# Fitting a nanobody to a glycine betaine/proline binding protein

A site that combines hydrophobic side chains with exposed backbone poses a double problem: a binder must cover the nonpolar surface while leaving polar groups a hydrogen-bonding partner. Such a site surrounds the C-terminal phenylalanine of our target sequence, from a Pseudomonadota glycine betaine/proline transport system substrate-binding protein.

Target sequence: MAADITIITIDLSFHRAATGLVRATLENFGVATRERLAPHEKAFELFRSGEGDLLCSAWLPSSHGIYLDPIAHEVEKLTVLYRPYAFWGVPDYVPAESVGSIWDLAKPGVVSRMNKRIQGIGPGAGISRFSRKVLEQYDLSRHGYAFENGTLDDCVRAYEQAVEAREWAIVPLWQPQFLHETHHIRTLEDPLGLLGGVDDATLVARKDRLGTLPAAAVEALRTLRPGNGMISSIDYLISRQGRDPVDAAREVGAF

Starting nanobody: QVQLVESGGGLVQTGGSLRLSCAASGRGFRIIAMGWFRQAPGKEREFVSSIWWDGGLIFYANSVKGRFTISRDNAKNTVYLQMNSLKAEDTAVYYCAAKVVSPGSTRLRDYKIYWGQGTQVTVSS

Predicted complex (target, then binder):
Amino acid sequence: MAADITIITIDLSFHRAATGLVRATLENFGVATRERLAPHEKAFELFRSGEGDLLCSAWLPSSHGIYLDPIAHEVEKLTVLYRPYAFWGVPDYVPAESVGSIWDLAKPGVVSRMNKRIQGIGPGAGISRFSRKVLEQYDLSRHGYAFENGTLDDCVRAYEQAVEAREWAIVPLWQPQFLHETHHIRTLEDPLGLLGGVDDATLVARKDRLGTLPAAAVEALRTLRPGNGMISSIDYLISRQGRDPVDAAREVGAF
Amino acid sequence: QVQLVESGGGLVQTGGSLRLSCAASGRGFRIIAMGWFRQAPGKEREFVSSIWWDGGLIFYANSVKGRFTISRDNAKNTVYLQMNSLKAEDTAVYYCAAKVVSPGSTRLRDYKIYWGQGTQVTVSS
């Protein structure tokens, strides 16, 4: 029986973009694949329980390391697909001399103008956990700033609506992400370093499942390194053009 | 500016093999990917295969999977296409392509695609 590989995908569009590439790669070797989508915490629970052969993708060590540590000895890190990082951003029309760092958010002229509702994504995401620490350690809550969890669509829509209205707004975001294809988002400096550093977006496999794959397929996965830009381009096709992730990956790969 | 020099085309019988190569030369460029396209008489140019320079990610058109193998030599800025089990339908002009970032580019979407002159591959029975 040909291998039937289950890929656990964290249910955000850029993770689905990365899975599209993984599936396209495995299909070149005749490997049948299934995708199972789940939010961050559930995705890692499914993977830890053995309900998936691959997980796409673990942002290590900062964002997702806490979820993988309990089974570190049972998994192999096949490749670093891209090198993501998280940040708080503002539209490029917000003057850098006024708002260059997170510390500047407390300045009276900024407090009076900035939309203080910071719309994030799910509570298990690294950016969401980091953002709550940012509010606390930069003491922003006393100036009226508040962080709200939501969906990726909530986060993206809040930013797009603010830009359309030429408002000052903060987006808790990351690279890679499709919004960068259409918007110039200026990163705020984080002098306390609370938003984490650059992670390794890692394709992880259960060790006991790799033997079921052709050796050439495993080697292809070990060399699969598309980078932030390719993932953002595929993410754009998925999120803004409604493309199937595998088809989107193949289109970007075909020039 | 990038220049692409193809070689290896020719006449071959059905079931035969050919190996194409394409070297990229010039100044001030970084290769993102290289690949092969082909154009048969009266048809539009179609994708054959690509290889991405960082990590070696490979794509094939369905019509060539299992028969063609793309590879690269990063040190020589060269891409190769090993074509096996050739069919009459593979007859075409084969074009090398390179997706590159120029020295002045600050974004991935500012890449440029350069094309070779093409090399004829003819498969006869």

At the start, binder residues Ala33, Phe37, Ser50, Lys99 and Ile113 surround the target's Phe255. CDR2 lies against target Leu21, Leu224, Met230 and Gly253, while CDR3 reaches Glu181 and His184. All structures and binding outcomes here are computational estimates, and none has been measured. Each mutant is made from, and compared with, the best design so far, called the template.

## Met34Tyr

Met34, in the binder's CDR1, only grazes target Phe255. Replacing it with tyrosine is predicted to be damaging. No reliable pose emerges, so contacts cannot explain the loss.

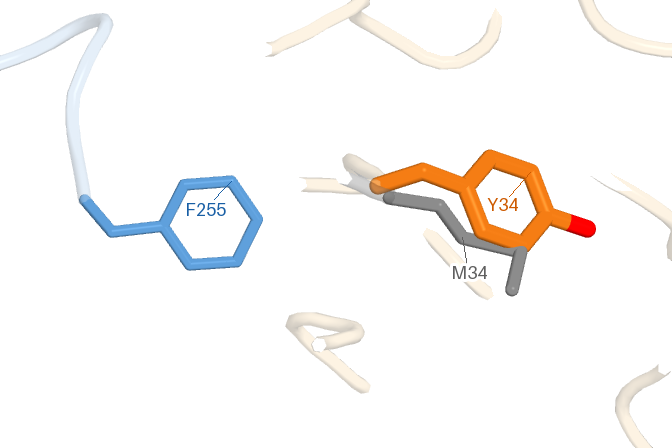
Met34Tyr near target Phe255, overlaid on the template's pose, with the old side chain gray, the new one orange and the target blue. In every panel, a dashed line is a polar contact in that particular model; some don't hold up in repeat predictions, and the text doesn't count them.

## Ala97Met

This edit lengthens Ala97, a CDR3 residue in marginal contact with target Phe255. The mutant scores below the template. Its placement is uncertain, but methionine may need more room than is available beside the ring.

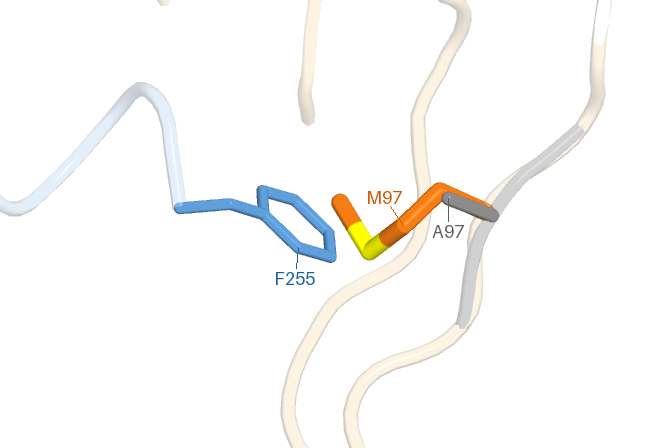
Ala97Met near target Phe255, overlaid on the template's pose.

## Trp52Ile

Trp52 in CDR2 rests against target Met230, Val252 and Gly253 and hydrogen-bonds to the Gly253 backbone. With isoleucine, predicted binding is reduced. The model settles on no dependable pose, plausibly because both the broad indole surface and its NH donor are gone.

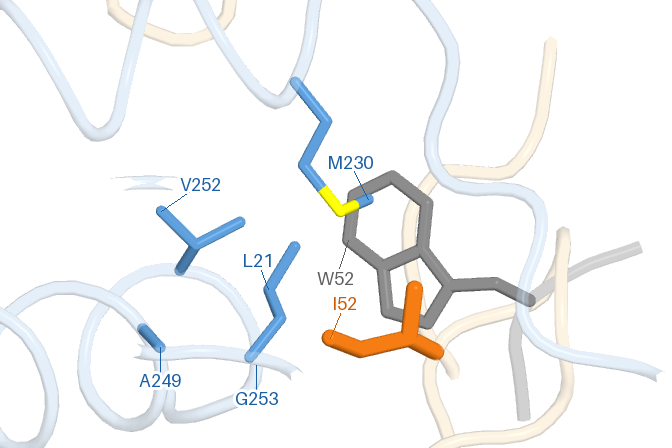
Trp52Ile with target Leu21, Met230, Ala249, Val252 and Gly253.

## Gly55Ser

Gly55 in CDR2 brushes target Thr223 and Arg225. Serine is predicted to be neutral, and the template stays. The new side chain only skims Arg225 and Pro226, apparently adding little, while binder Arg107 loses its hydrogen bond to target His184.

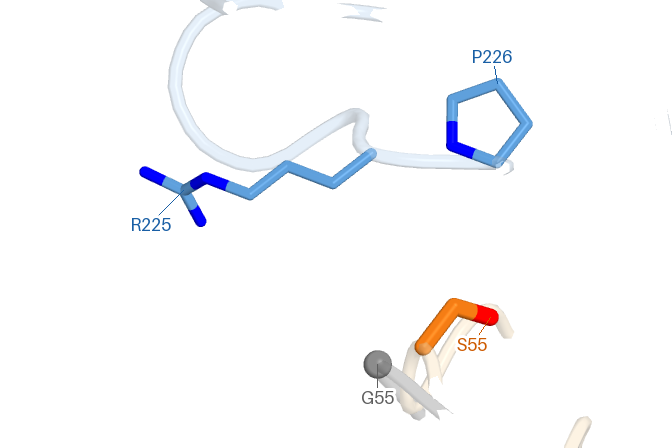
Gly55Ser with target Arg225 and Pro226, the template overlaid on the mutant's pose.

## Trp52Pro

Proline now replaces the indole that covers target Met230, Val252 and Gly253. The calculation disfavors it and gives no trustworthy complex. Like isoleucine, proline offers neither an aromatic face nor a side-chain donor, and it may also strain the backbone.

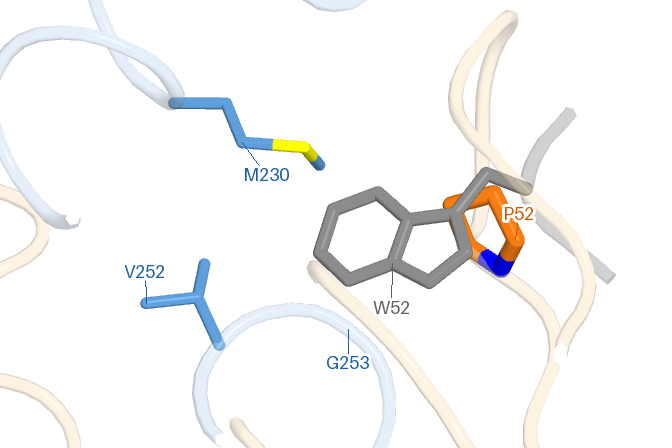
Trp52Pro with target Met230, Val252 and Gly253.

## Leu57Val

Leu57 in CDR2 lies on the hydrophobic patch of target Leu21, Leu224 and Met230. With valine, predicted binding is greatly improved, and this mutant becomes the template. Val57 keeps Leu224 and Met230 and trades Leu21 for Pro226. The shorter side chain may seat the loop better in this background, although the contacts alone do not explain so large a gain.

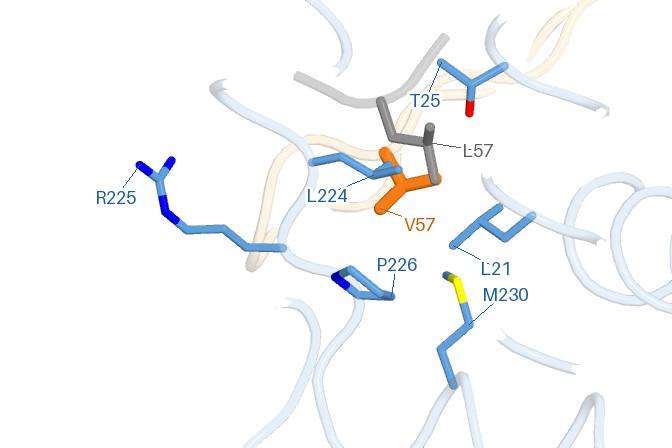
Leu57Val with target Leu21, Thr25, Leu224, Arg225, Pro226 and Met230.

## Ala33Val

Ala33 in CDR1 sets its methyl group against target Phe255. Valine is predicted to be deleterious. It still meets the ring, and CDR2 gains hydrogen bonds to the target backbone, but binder Ser50 loses its packing with Phe255, as does binder Phe59 with target Met230. The extra bulk probably displaces its neighbors.

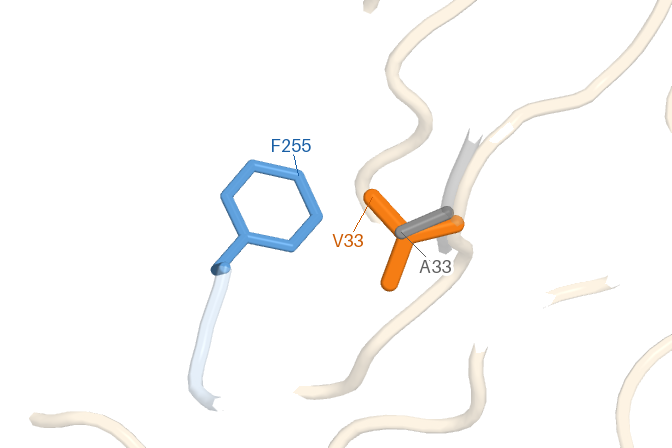
Ala33Val with target Phe255.

## Gly55Met

Here Gly55, at the fringe of target Thr223 and Arg225, receives a long, flexible side chain. The edit is predicted to be advantageous and joins the template. Met55 lies against Pro226 and forms a backbone-to-backbone hydrogen bond with Arg225. Elsewhere, binder Trp52 reaches target Phe255, the binder's Ile58 backbone bonds to target Asn28, and binder Phe59 exchanges target Met230 for Ala249. Since serine made no difference, nonpolar reach probably matters more than simply removing glycine.

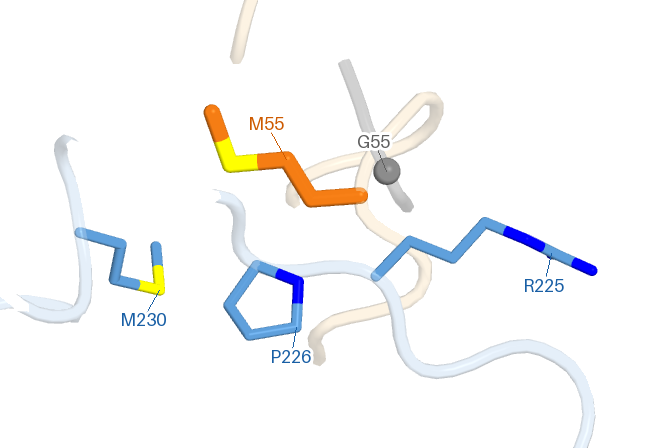
Gly55Met with target Arg225, Pro226 and Met230.

## Ser50Thr

Ser50 in CDR2 hydrogen-bonds to the backbone of target Gly253 and touches Phe255. The threonine mutant scores far below the template. Both interactions survive, but packing is lost between binder Phe47 and Gly253, and between binder Arg107 and target His184. The position seems too tight for an added methyl group.

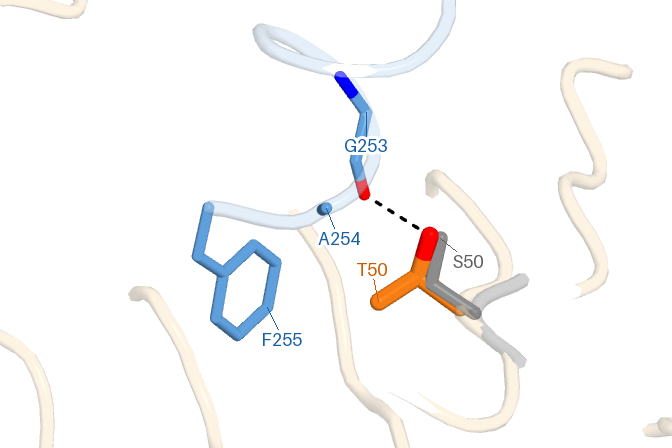
Ser50Thr with target Gly253, Ala254 and Phe255.

## Met34Tyr

Met34 still has only glancing contact with target Phe255, and tyrosine now enters a template carrying Gly55Met + Leu57Val. The edit is predicted to be beneficial and is kept. Tyr34 hardly meets Phe255 either, while binder Arg107 gives up packing with target His184 and bonds to the Glu181 backbone. The effect is probably indirect, and the contrast with the starting design shows that one edit can have opposite effects in different backgrounds.

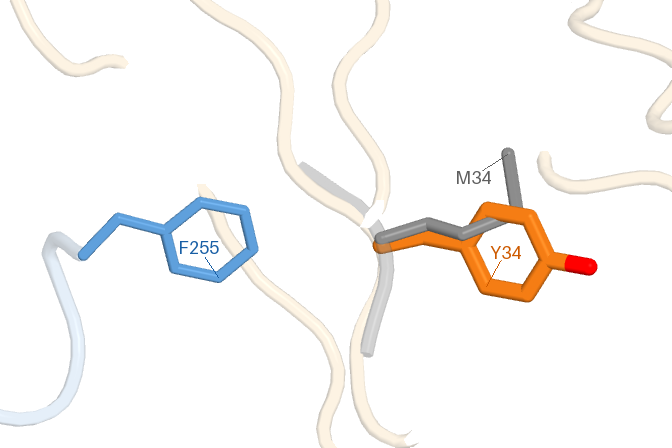
Met34Tyr with target Phe255.

## Asp54Gln

Asp54 in CDR2 makes faint contact with target Arg225. Glutamine is strongly disfavored by the calculation. It finds no lasting partner, and the binder shifts: its Phe47 leaves target Gly253 and Ala254, and its Ser50 loses the Gly253 hydrogen bond. New contacts, including a bond from binder Lys99 to the target's Glu251 backbone, do not compensate. Aspartate may shape the CDR2 turn or attract Arg225 from a distance.

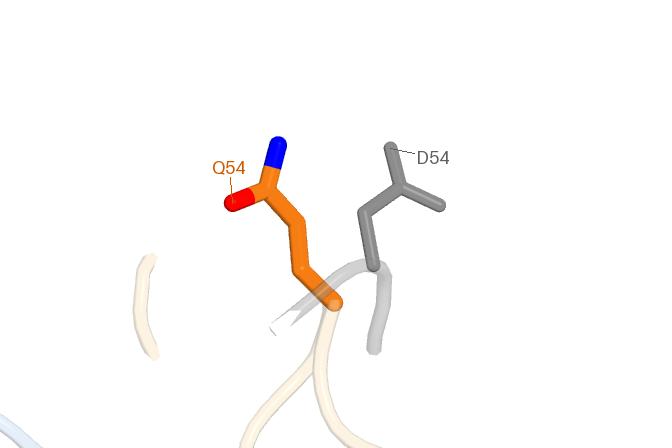
Asp54Gln, with no target residue near enough to draw.

## Val57Leu

Val57, now resting on target Leu21 and Leu224, is returned to leucine. Predicted binding is essentially unchanged, and the template keeps valine. Leucine adds contacts with Pro226 and Met230, while binder Phe47 loses target Gly253. Valine's earlier advantage thus appears to depend on context, since positions 34 and 55 have changed in the meantime.

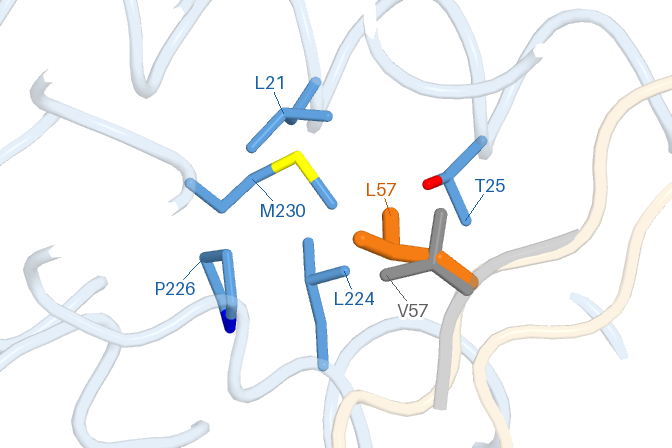
Val57Leu with target Leu21, Thr25, Leu224, Pro226 and Met230.

## Arg107Ser

Arg107 in CDR3 lies along target His180 and Glu181 and bonds to the Glu181 backbone. Serine is predicted to be damaging. It scarcely reaches either residue, and the lost positive charge may also matter beside a glutamate.

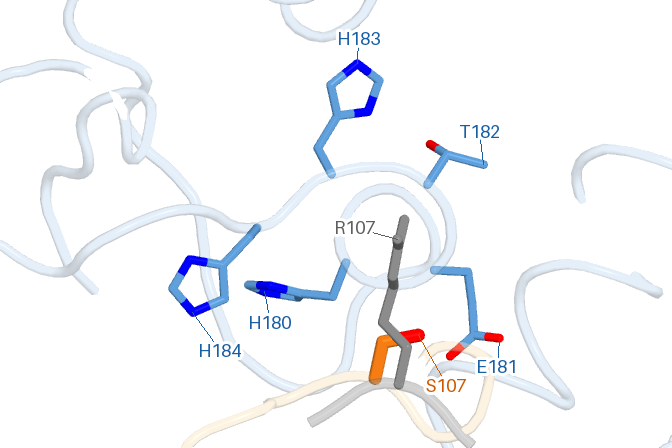
Arg107Ser with target His180, Glu181, Thr182, His183 and His184.

## Gly35Ile

Gly35 in CDR1 lies just within reach of target Phe255. With isoleucine, predicted binding is sharply reduced. No convincing pose is found, and a likely reason is that the branched side chain fills space the target's ring needs.

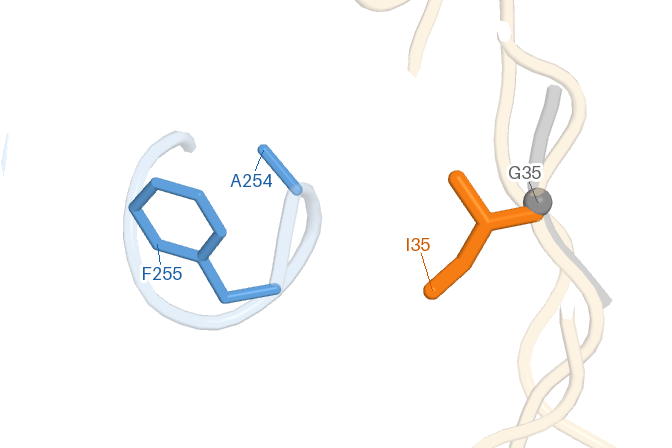
Gly35Ile with target Ala254 and Phe255.

## Ser50Ala

This edit removes the hydroxyl of Ser50, which bonds to the backbone of target Gly253. It is predicted to be highly deleterious. Ala50 touches Phe255 but loses the bond, and binder Phe47, Val57 and Arg107 each lose packing, despite some gains elsewhere. Together with threonine, this suggests that the position needs both a hydroxyl and a small volume.

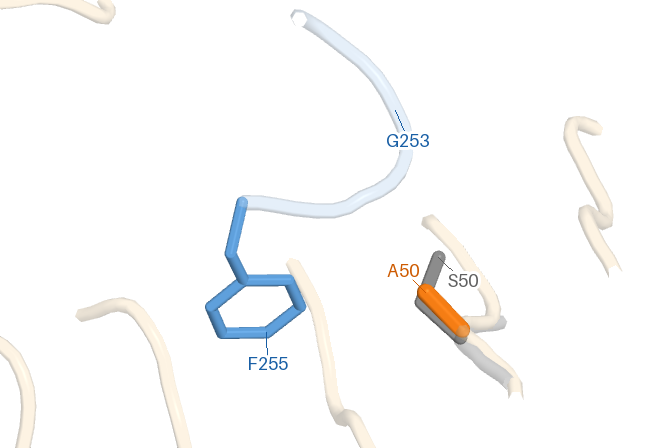
Ser50Ala with target Gly253 and Phe255.

## Ile58Ser

Ile58 in CDR2 hydrogen-bonds through its backbone to target Asn28. The serine mutant scores far below the template. That bond persists, and the contacts offer no clear explanation. Isoleucine may support CDR2 by packing within the nanobody itself.

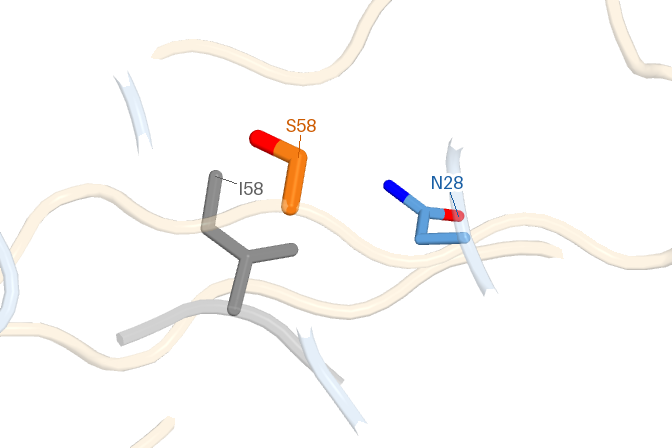
Ile58Ser with target Asn28.

## Arg107His

Histidine takes the place of the arginine that engages target His180 and Glu181. The calculation disfavors the edit. His107 holds no stable contact with the target. Being shorter and mostly uncharged, it probably falls short for the same reasons as serine.

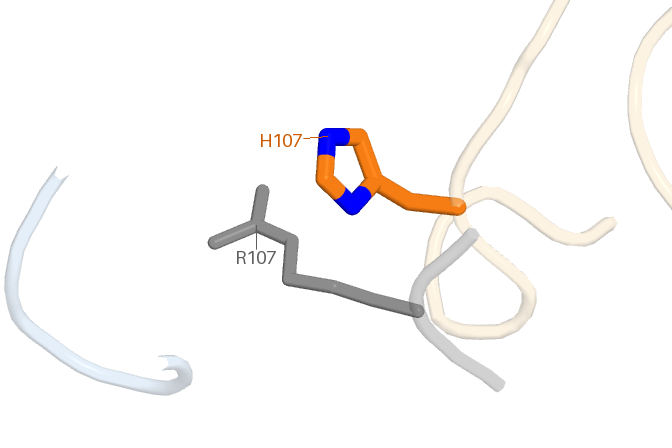
Arg107His, the template overlaid on the mutant's pose, with no target residue near enough to draw.

## What this target asks of a binder

The best design carries Met34Tyr + Gly55Met + Leu57Val. It scores far above the starting nanobody, and its interface is predicted with confidence.

Final sequence: QVQLVESGGGLVQTGGSLRLSCAASGRGFRIIAYGWFRQAPGKEREFVSSIWWDMGVIFYANSVKGRFTISRDNAKNTVYLQMNSLKAEDTAVYYCAAKVVSPGSTRLRDYKIYWGQGTQVTVSS

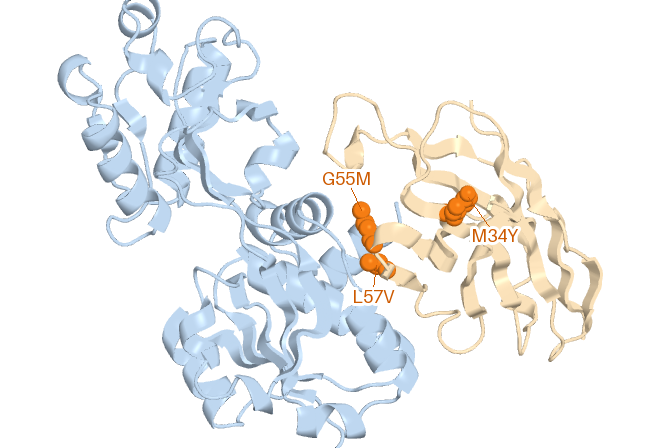
The final complex, with the target pale blue, the binder pale orange and the side chains that differ from the start as orange spheres.

The predictions favor a roomy pocket for target Phe255, lined by binder Ala33, Phe37, Trp52, Ala97, Lys99 and Ile113. Binder positions 33, 35 and 97 do best when left small. Beside target Gly253, the calculation prefers serine's compact hydroxyl at 50 and tryptophan's broad ring at 52, with Phe47 and Phe59 packed nearby.

Over target Leu21, Leu224, Pro226 and Met230, nonpolar side chains are favored: methionine at binder position 55 and valine at 57, where leucine is tolerated in the final background. Near target Glu181, the long, cationic Arg107 is preferred to shorter replacements.

The predictions also argue for keeping binder Asp54 and Ile58, although their side chains make little direct contact, and they favor Tyr34 only in the template with the edited CDR2. Avoid assuming that a residue is free to change because it hardly meets the target, or that an edit will behave alike in every background.